The target is the B12-binding domain of the fused isobutyryl-CoA mutase from Cupriavidus metallidurans.

Target sequence: KVRFVTAASLFDGHDASINIMRRILQSQGCEVIHLGHNRSVQEVVTAALQEDVQGIAISSYQGGHVEYFKYMIDLLREHGGEHIQVFGGGGGVIVPDEIRELQAYGVARIYSPEDGQRMGLAGMITDMAQR

The starting design is a three-helix minibinder of 79 residues: MFDKEIEEVKKLNGDISESNKKAAIKLLEMFDKLLKEFMEEKAKEIGGEGAEERLEKLRNDLMWDLLFLLLVALLLIKQ

Predicted starting complex, target first:
Amino acid sequence: KVRFVTAASLFDGHDASINIMRRILQSQGCEVIHLGHNRSVQEVVTAALQEDVQGIAISSYQGGHVEYFKYMIDLLREHGGEHIQVFGGGGGVIVPDEIRELQAYGVARIYSPEDGQRMGLAGMITDMAQR
Amino acid sequence: MFDKEIEEVKKLNGDISESNKKAAIKLLEMFDKLLKEFMEEKAKEIGGEGAEERLEKLRNDLMWDLLFLLLVALLLIKQ
């Protein structure tokens, strides 16, 4: 059974969408713990540790996102959560230099909207499989 | 609508297991049904000029969010 936390503005006021995704993923053995929008890094990390998840999925690249991701990595390291993988995706603006910086800092993988447009789902799955 | 993505996954050979491939296709089919239902409800709420463009943007944003979550789920399951 796989569990991960989603946070921030992933579903910006659309609880029905979140419930749709949660039900689908639960049917496939993947439990999603959604915290809602406007969660601090500390709230997200606390939930991830308390729920003993394998990953954290952040779906927004808003102002301050580089510092947000870095602080999340820092707190995970401080509290024994180094095994919890952090992923970035969804909408917003993030540039290749930021992706490289964050992945070098400890973010497991960032998928930009440009990656999705260029690669498609099949391309992103292929990229994943080459690990 | 995830018809393009389903076809792309069906064409993958050797990049993911057949079990993960089947799971991804099943998730995309279920996402399609639930997203259509959600968008029908939103169409009743969103009106006025530009409503069609706002609904299309919402649909595309949700499609990307669902694809991202699918990708994360597949990464974690593979481990």
């Amino acid at each position: 059974k796989v569990r991960f936390v989603t946070a921030a503005s992933l579903f910006d006021g659309h609880d029905a969408s979140i419930n749709i995704m949660r039900r689908i993923l639960q049917s496939q053995g993947c439990e999603v713990i959604h915290l809602g929008h406007n969660r601090s890094v500390q709230e997200v990390v606390t939930a991830a540790l308390q729920e003993d998840v394998q990953g954290i999925a952040i779906s927004s690249y808003q102002g301050g996102h580089v510092e947000y991701f870095k602080y999340m990595i820092d707190l995970l390291r401080e509290h024994g959560g180094e095994h919890i993988q952090v992923f970035g995706g969804g909408g917003g603006v993030i540039v290749p230099d930021e992706i490289r910086e964050l992945q070098a800092y400890g973010v497991a993988r960032i998928y930009s909207p440009e990656d999705g447009q260029r690669m498609g789902l099949a391309g992103m799955i292929t990229d994943m499989a080459q690990r | 609508m995830f018809d393009k993505e389903i076809e792309e996954v069906k064409k993958l050979n050797g990049d993911i297991s057949e079990s993960n491939k089947k799971a991804a296709i099943k998730l995309l089919e279920m996402f399609d049904k639930l997203l259509k239902e959600f968008m029908e409800e939103k169409a009743k709420e969103i009106g006025g000029e530009g409503a069609e463009e706002r609904l299309e943007k919402l649909r595309n944003d949700l499609m990307w969010d669902l694809l991202f979550l699918l990708l994360v789920a597949l990464l974690l399951i593979k481990q």

The site spans target strands carrying F4, A57 and F87, helices carrying I24 and Q28 on one side and L121 and I125 on the other, and a loop carrying L10, F11 and H14. The binder's third helix lies against the strands, while its first two helices meet the flanks. Below, target residues are always labelled as such, and all others belong to the binder. The structures and binding effects described here may be plausible, but they are computed predictions, not measurements.

Q: Round 1 makes D15V in the loop after helix 1. How does it compare with the start?

A: It is predicted to be neutral. Valine gives up the aspartate's hydrogen bond to target T126 and rests against target I125 and T126, apparently an even trade. The start remains the running best.

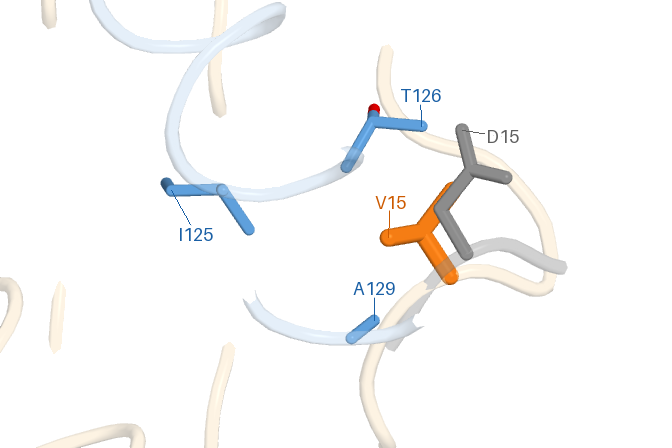
D15V beside target I125, T126 and A129, with the old side chain gray, the new one orange and target residues blue. Only one of the repeated predictions is pictured each time, with dashes for its possible hydrogen bonds; the discussion ignores those that don't recur across predictions.

Q: Round 2 tries D15V+F38Y+D65E+K78N. What follows?

A: The set is expected to help greatly, and it becomes the running best. On helix 2, F38 lay against target H14, whereas Y38, with its added hydroxyl, hydrogen-bonds to target D12 and the backbone of target F11. E65 keeps the aspartate's contacts with target L10 and S59, V15 touches target T126, and N78 has no stable partner. The tyrosine's bonds are a plausible source of the gain, but no variant isolates them.

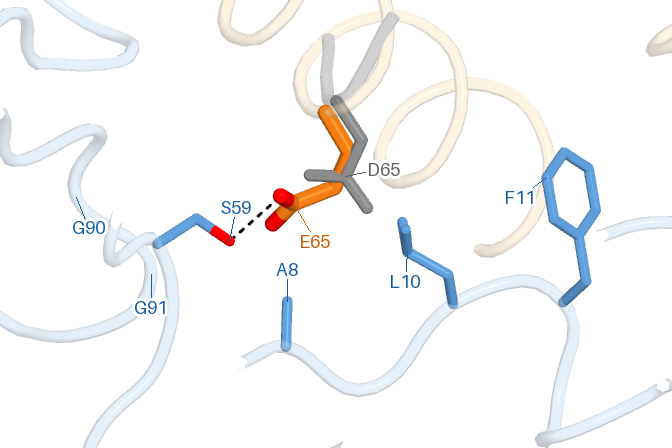
D65E near target L10, F11 and S59.

Q: What does L66M, on helix 3, do in round 3?

A: Little change is predicted. Methionine keeps the contact with target F11 and also reaches target M21, but the extra reach brings no evident advantage, so L66 stays.

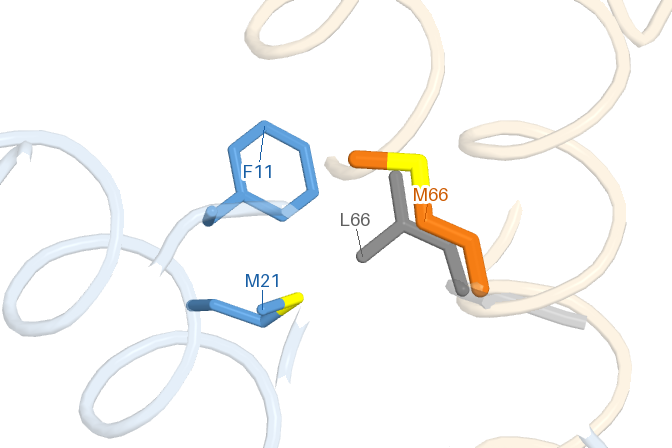
L66M with target F11 and M21.

Q: How does L28V+F31Y+F68T+L76Y fare in round 4?

A: It is predicted to be strongly deleterious. The binder can no longer be placed reliably, so its new contacts are unknown. Previously L28 met target L121, F31 met target I24 and L25, and F68 and L76 covered the strands around target F87. Resizing these hydrophobic side chains while adding hydroxyls probably spoils the fit, though the blame cannot be apportioned.

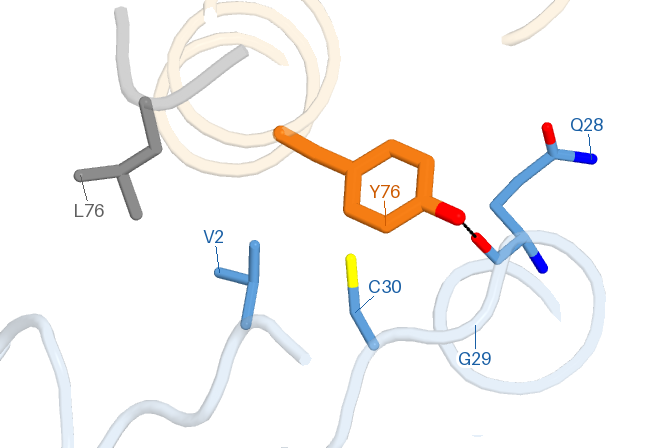
L76Y near target V2, Q28 and C30, with the old binder laid onto the new pose.

Q: Round 5 brings L12M+I16L+V72T+Q79Y. What is the effect?

A: These mutations are expected to hurt badly. M12 and L16 keep their predecessors' partners. So does T72, but it puts a hydroxyl among the nonpolar target F4, A57 and F87, while Y79 touches target Q85 without the former hydrogen bond. Either burying a polar group or losing that bond could be costly.

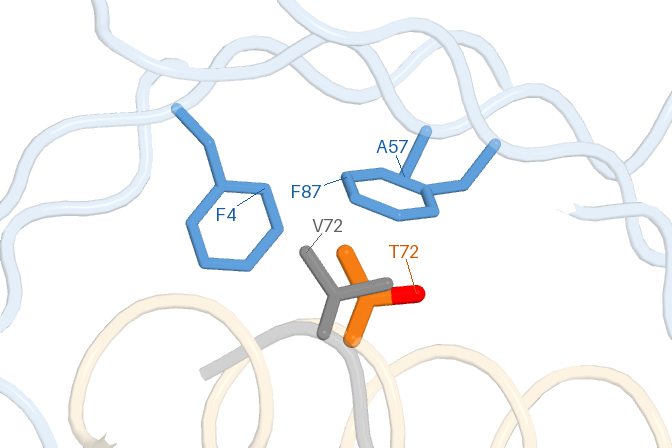
V72T against target F4, A57 and F87.

Q: In round 6, helix 1 receives E8I. What happens?

A: The mutation is predicted to be deleterious. In the running best, E8 hydrogen-bonds to the backbone of target L121 and A122. Isoleucine touches both residues but cannot accept hydrogen bonds, which suggests that this spot needs a polar partner more than added hydrophobic surface.

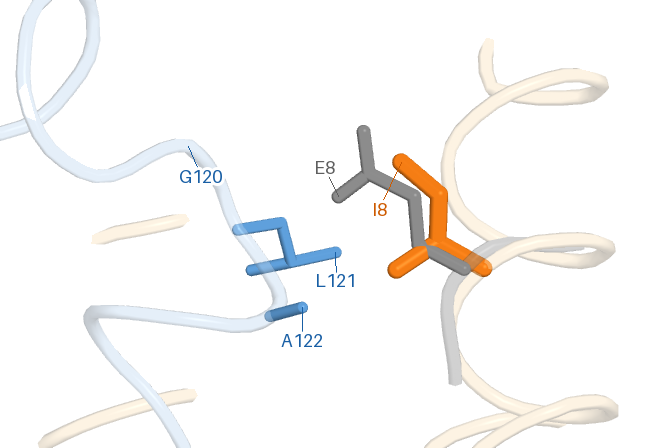
E8I beside target G120, L121 and A122.

Q: What comes of E5T+E8M+L27W+E65S in round 7?

A: A strongly deleterious effect is predicted. M8 loses the backbone bonds and only grazes target A122. The short S65 leaves target L10 and S59 and bonds to target H14 instead. T5 still meets target L121, while W27 keeps target I24 and L25 but loses target Q28. Removing both glutamates may explain much of the damage.

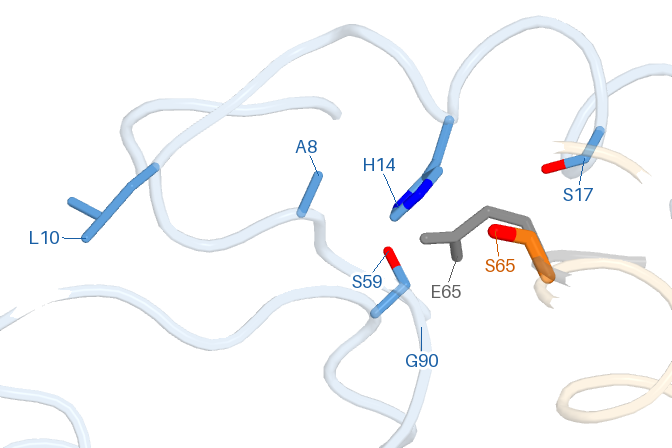
E65S among target L10, H14, S17 and S59.

Q: Round 8 tests M1W+L27M+L62M+L75N. How does it compare?

A: The combination is predicted to be neutral and is not kept. Position 1 stays off the interface, M27 keeps the leucine's partners, and M62 adds target L10. N75 still lies against target F87 and M128 and gains hydrogen bonds to target Y111 and R131, so this position seems able to accommodate a polar side chain.

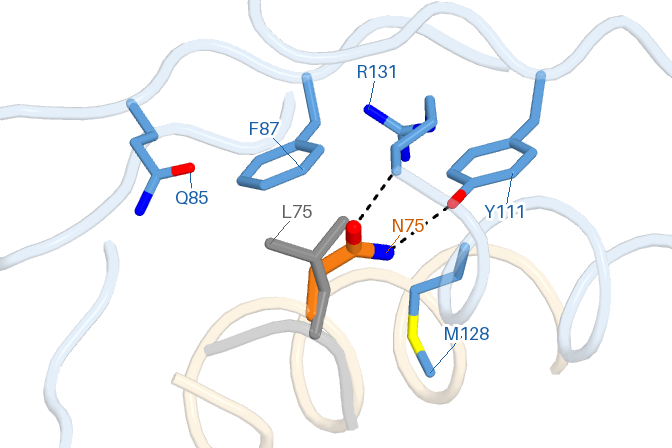
L75N with target F87, Y111, M128 and R131.

Q: What is the result of L66I in round 9?

A: It is expected to make little difference, and L66 stays. The beta-branched isoleucine loses steady contact with target F11. Since neither this loss nor methionine's added reach matters much, position 66 probably contributes little.

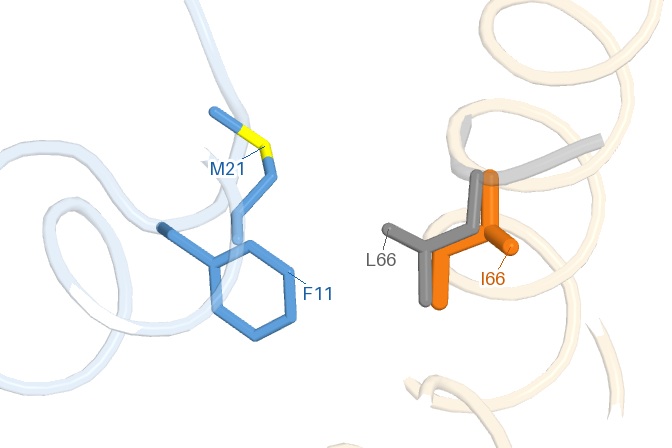
L66I near target F11 and M21.

Q: Round 10 combines A23S+L27M+L34D+I77M. Where does that lead?

A: Together they are expected to hurt. L34 covered target F11, S17, I20, M21 and I24. Aspartate retains only target I20 and I24 from that patch, and its salt bridge to target R23 probably fails to repay placing a charge on a largely nonpolar surface. Meanwhile S23 bonds to target Q28, M27 keeps the same partners, and M77 moves from target C30 to target V2.

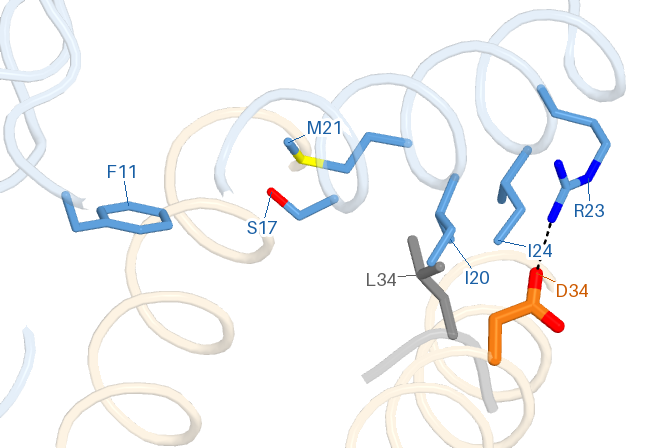
L34D among target F11, I20, M21, R23 and I24.

Q: How does the design respond to F68I, on helix 3, in round 11?

A: This mutation is predicted to be highly deleterious. The phenyl ring spread over target A57, I58, S59, F87, G88 and G89, whereas isoleucine reaches only target S59 and G89. A broad, flat ring appears to suit this glycine-rich surface in a way that a smaller aliphatic group cannot.

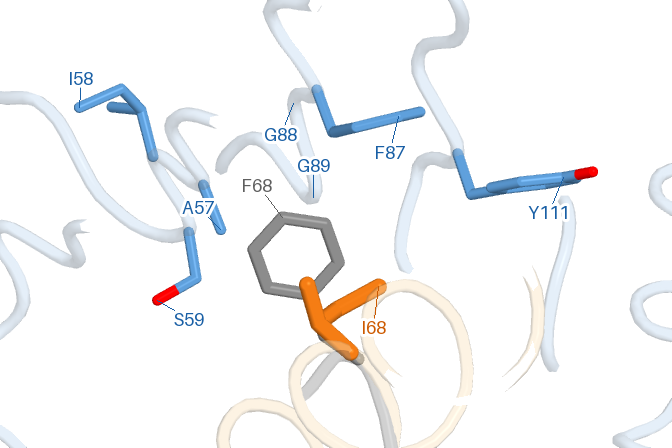
F68I over target A57 to S59 and F87 to G89.

Q: Round 12 places Q79P at the C-terminus. What does it do?

A: It is expected to hurt severely. Q79 hydrogen-bonded to target Q85, and proline finds no lasting contact. The lost bond may be responsible, and proline's rigid backbone may also disturb the end of helix 3.

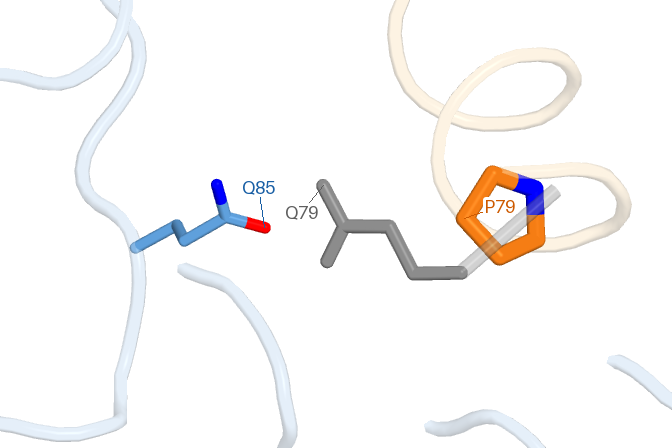
Q79P beside target Q85.

Q: What about the loop mutation V15T in round 13?

A: The prediction is neutral, so V15 stays. Threonine, similar in shape to valine, keeps target T126 and adds target I125. As in round 1, polarity here seems to matter little.

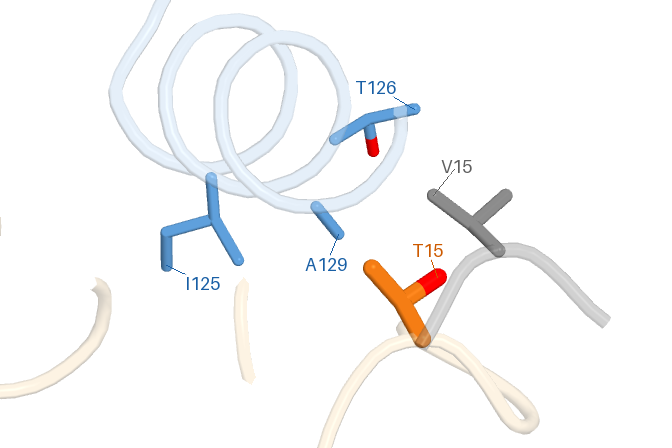
V15T near target I125, T126 and A129.

Q: Round 14 introduces E8Y+I16M+L71V+L75H. How does it fare?

A: The set is predicted to be strongly deleterious. Y8 touches target A122 but lacks the glutamate's backbone bonds. L71 lay among target Y111, L121, M124 and I125, while the shorter valine meets only target M124 and M128. M16 keeps target I125, and H75 adds hydrogen bonds to target Q85 and the backbone of target M128. The losses at positions 8 and 71 plausibly outweigh those additions.

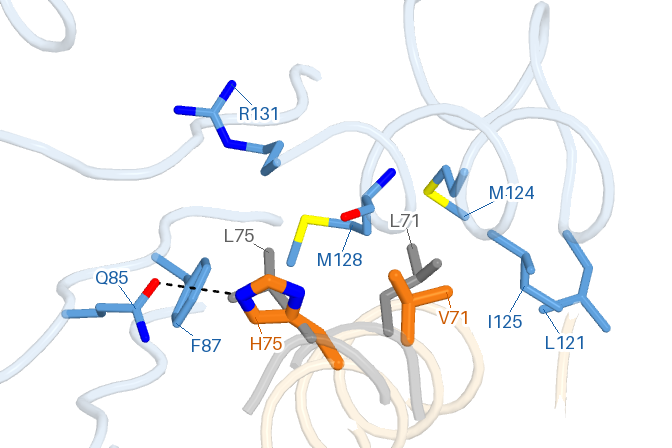
L71V+L75H with target Q85, F87, L121, M124, I125 and M128.

Q: What follows from E8W+M30Q+L76M+Q79Y in round 15?

A: These are expected to hurt a great deal. The binder shifts, W8 merely brushes the stretch that E8 bonded to, and Q30 moves from target I24 to target I20. M76 leaves target Q54 and F87 for neighbors including target L25 and C30. Y79 does bond to target Q85 here, so that bond alone evidently cannot rescue the design.

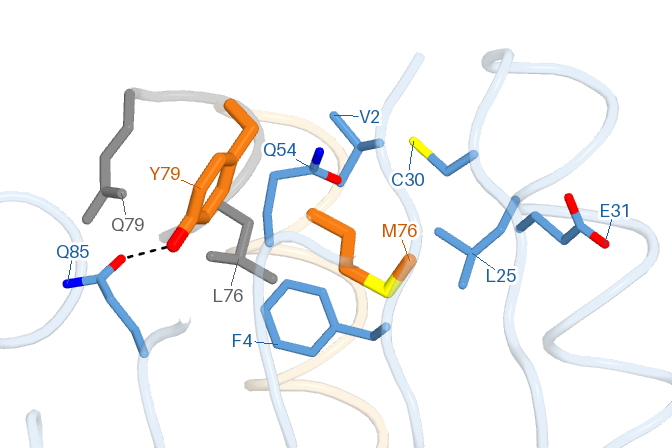
L76M+Q79Y near target V2, F4, C30, Q54 and Q85.

Q: Round 16 pairs K26T+L75S. What is the outcome?

A: The pair is predicted to be neutral and is not carried forward. T26 touches target Q28 as lysine did. S75 retains target F87 and M128 and adds a hydrogen bond to target Y111, leaving the interface much as it was.

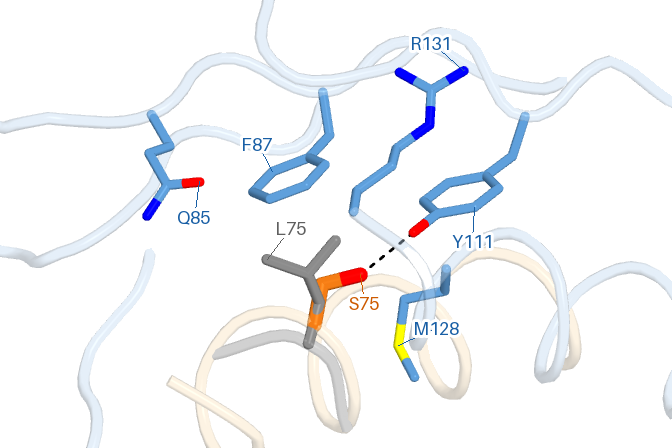
L75S among target F87, Y111 and M128.

Q: How does L28Y+E65S+L71E+L75T do in round 17?

A: It is expected to hurt greatly. The binder shifts, with E71 leaving target L121, M124 and I125 and forming salt bridges to target R109 and R131. S65 loses target S59 and bonds to target S17, T75 has no stable contact, and Y28 stays on target L121. As in round 10, salt bridges seem a poor substitute for hydrophobic packing, although neither round isolates that exchange.

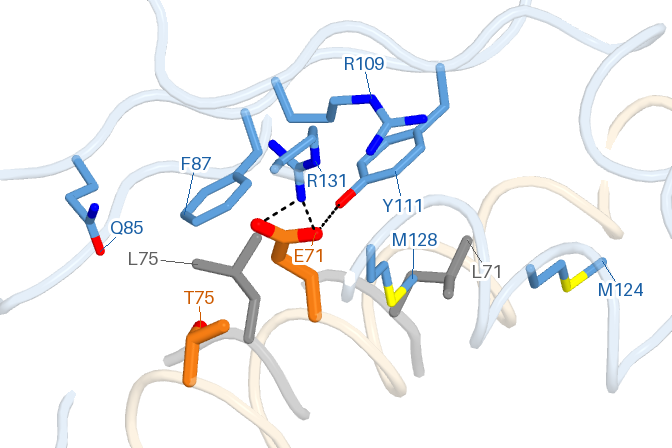
L71E+L75T with target F87, R109, Y111 and R131.

Q: Round 18 makes L75S alone. What happens?

A: It is predicted to be beneficial and joins the running best. Serine touches target F87 and M128 just as leucine did, this time without bonding to target Y111, so the contacts do not readily explain the gain. A small polar residue may sit more comfortably near target Q85 and R131, and K26T may have masked that benefit in round 16.

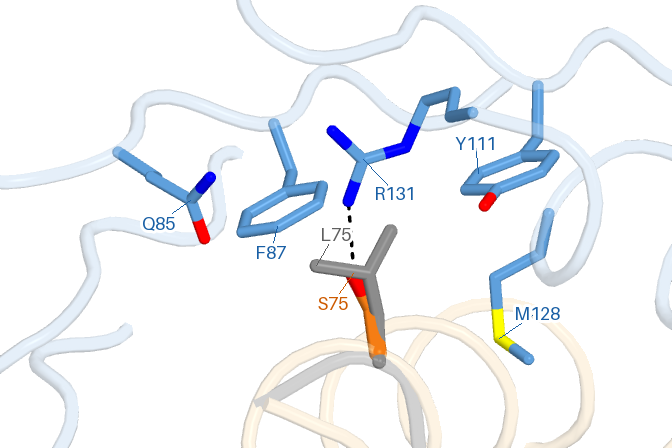
L75S beside target Q85, F87, M128 and R131.

Q: What does A23S+L27M, on helix 2, do in round 19?

A: The pair is expected to help slightly and is kept. A23 scarcely reached target Q28, whereas serine hydrogen-bonds to it. M27 holds target I24 and Q28 but loses target L25. The new bond may account for the small gain. Both mutations also appeared in round 10, which points to L34D or I77M as the likely problem there.

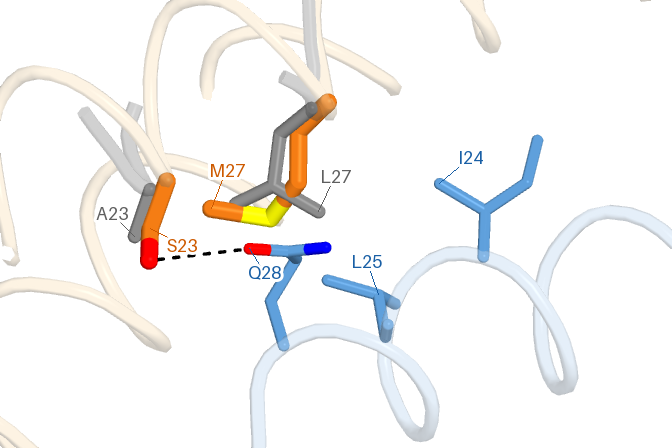
A23S+L27M with target I24, L25 and Q28.

The best design overall carries D15V+A23S+L27M+F38Y+D65E+L75S+K78N and is predicted to bind far better than the start, with a confidently modelled interface.

Its sequence: MFDKEIEEVKKLNGVISESNKKSAIKMLEMFDKLLKEYMEEKAKEIGGEGAEERLEKLRNDLMWELLFLLLVALSLINQ

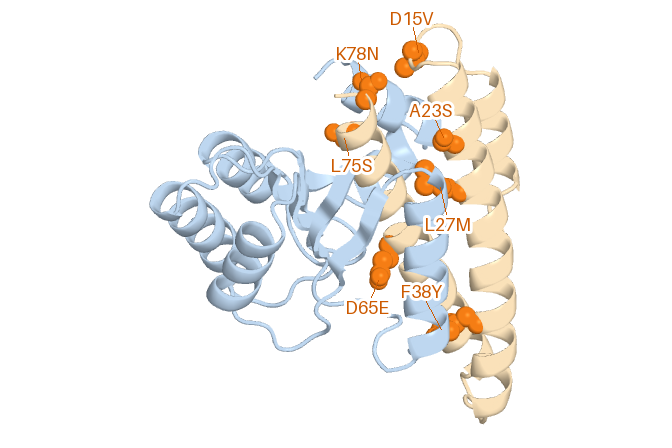
The whole final complex, with the target pale blue, the binder pale orange and side chains that differ from the start as orange spheres.

For this target, the predictions favor a hydrophobic third helix laid across the strands. The clearest preference is for an aromatic ring at position 68, over target A57 to S59 and F87 to G89. L71, V72 and L76 extend that surface, and L34 covers the patch around target I20 and I24, though support for these comes only from combined mutations.

Around this core, the predictions favor well-placed polar groups: E8 at the backbone of target L121 and A122, Q79 at target Q85 and, more tentatively, S23 at target Q28, alongside M27. Y38 and E65 belong to the most beneficial set and sit by the target loop around L10 and F11, although their hydrogen bonds vary between models. Serine is preferred at position 75, while positions 15 and 66 tolerate the alternatives tried. The changes to avoid are shrinking F68, swapping E8 for a hydrophobic residue, putting proline at position 79 and, probably, bringing charges or hydroxyls into the hydrophobic core, even where a salt bridge can form.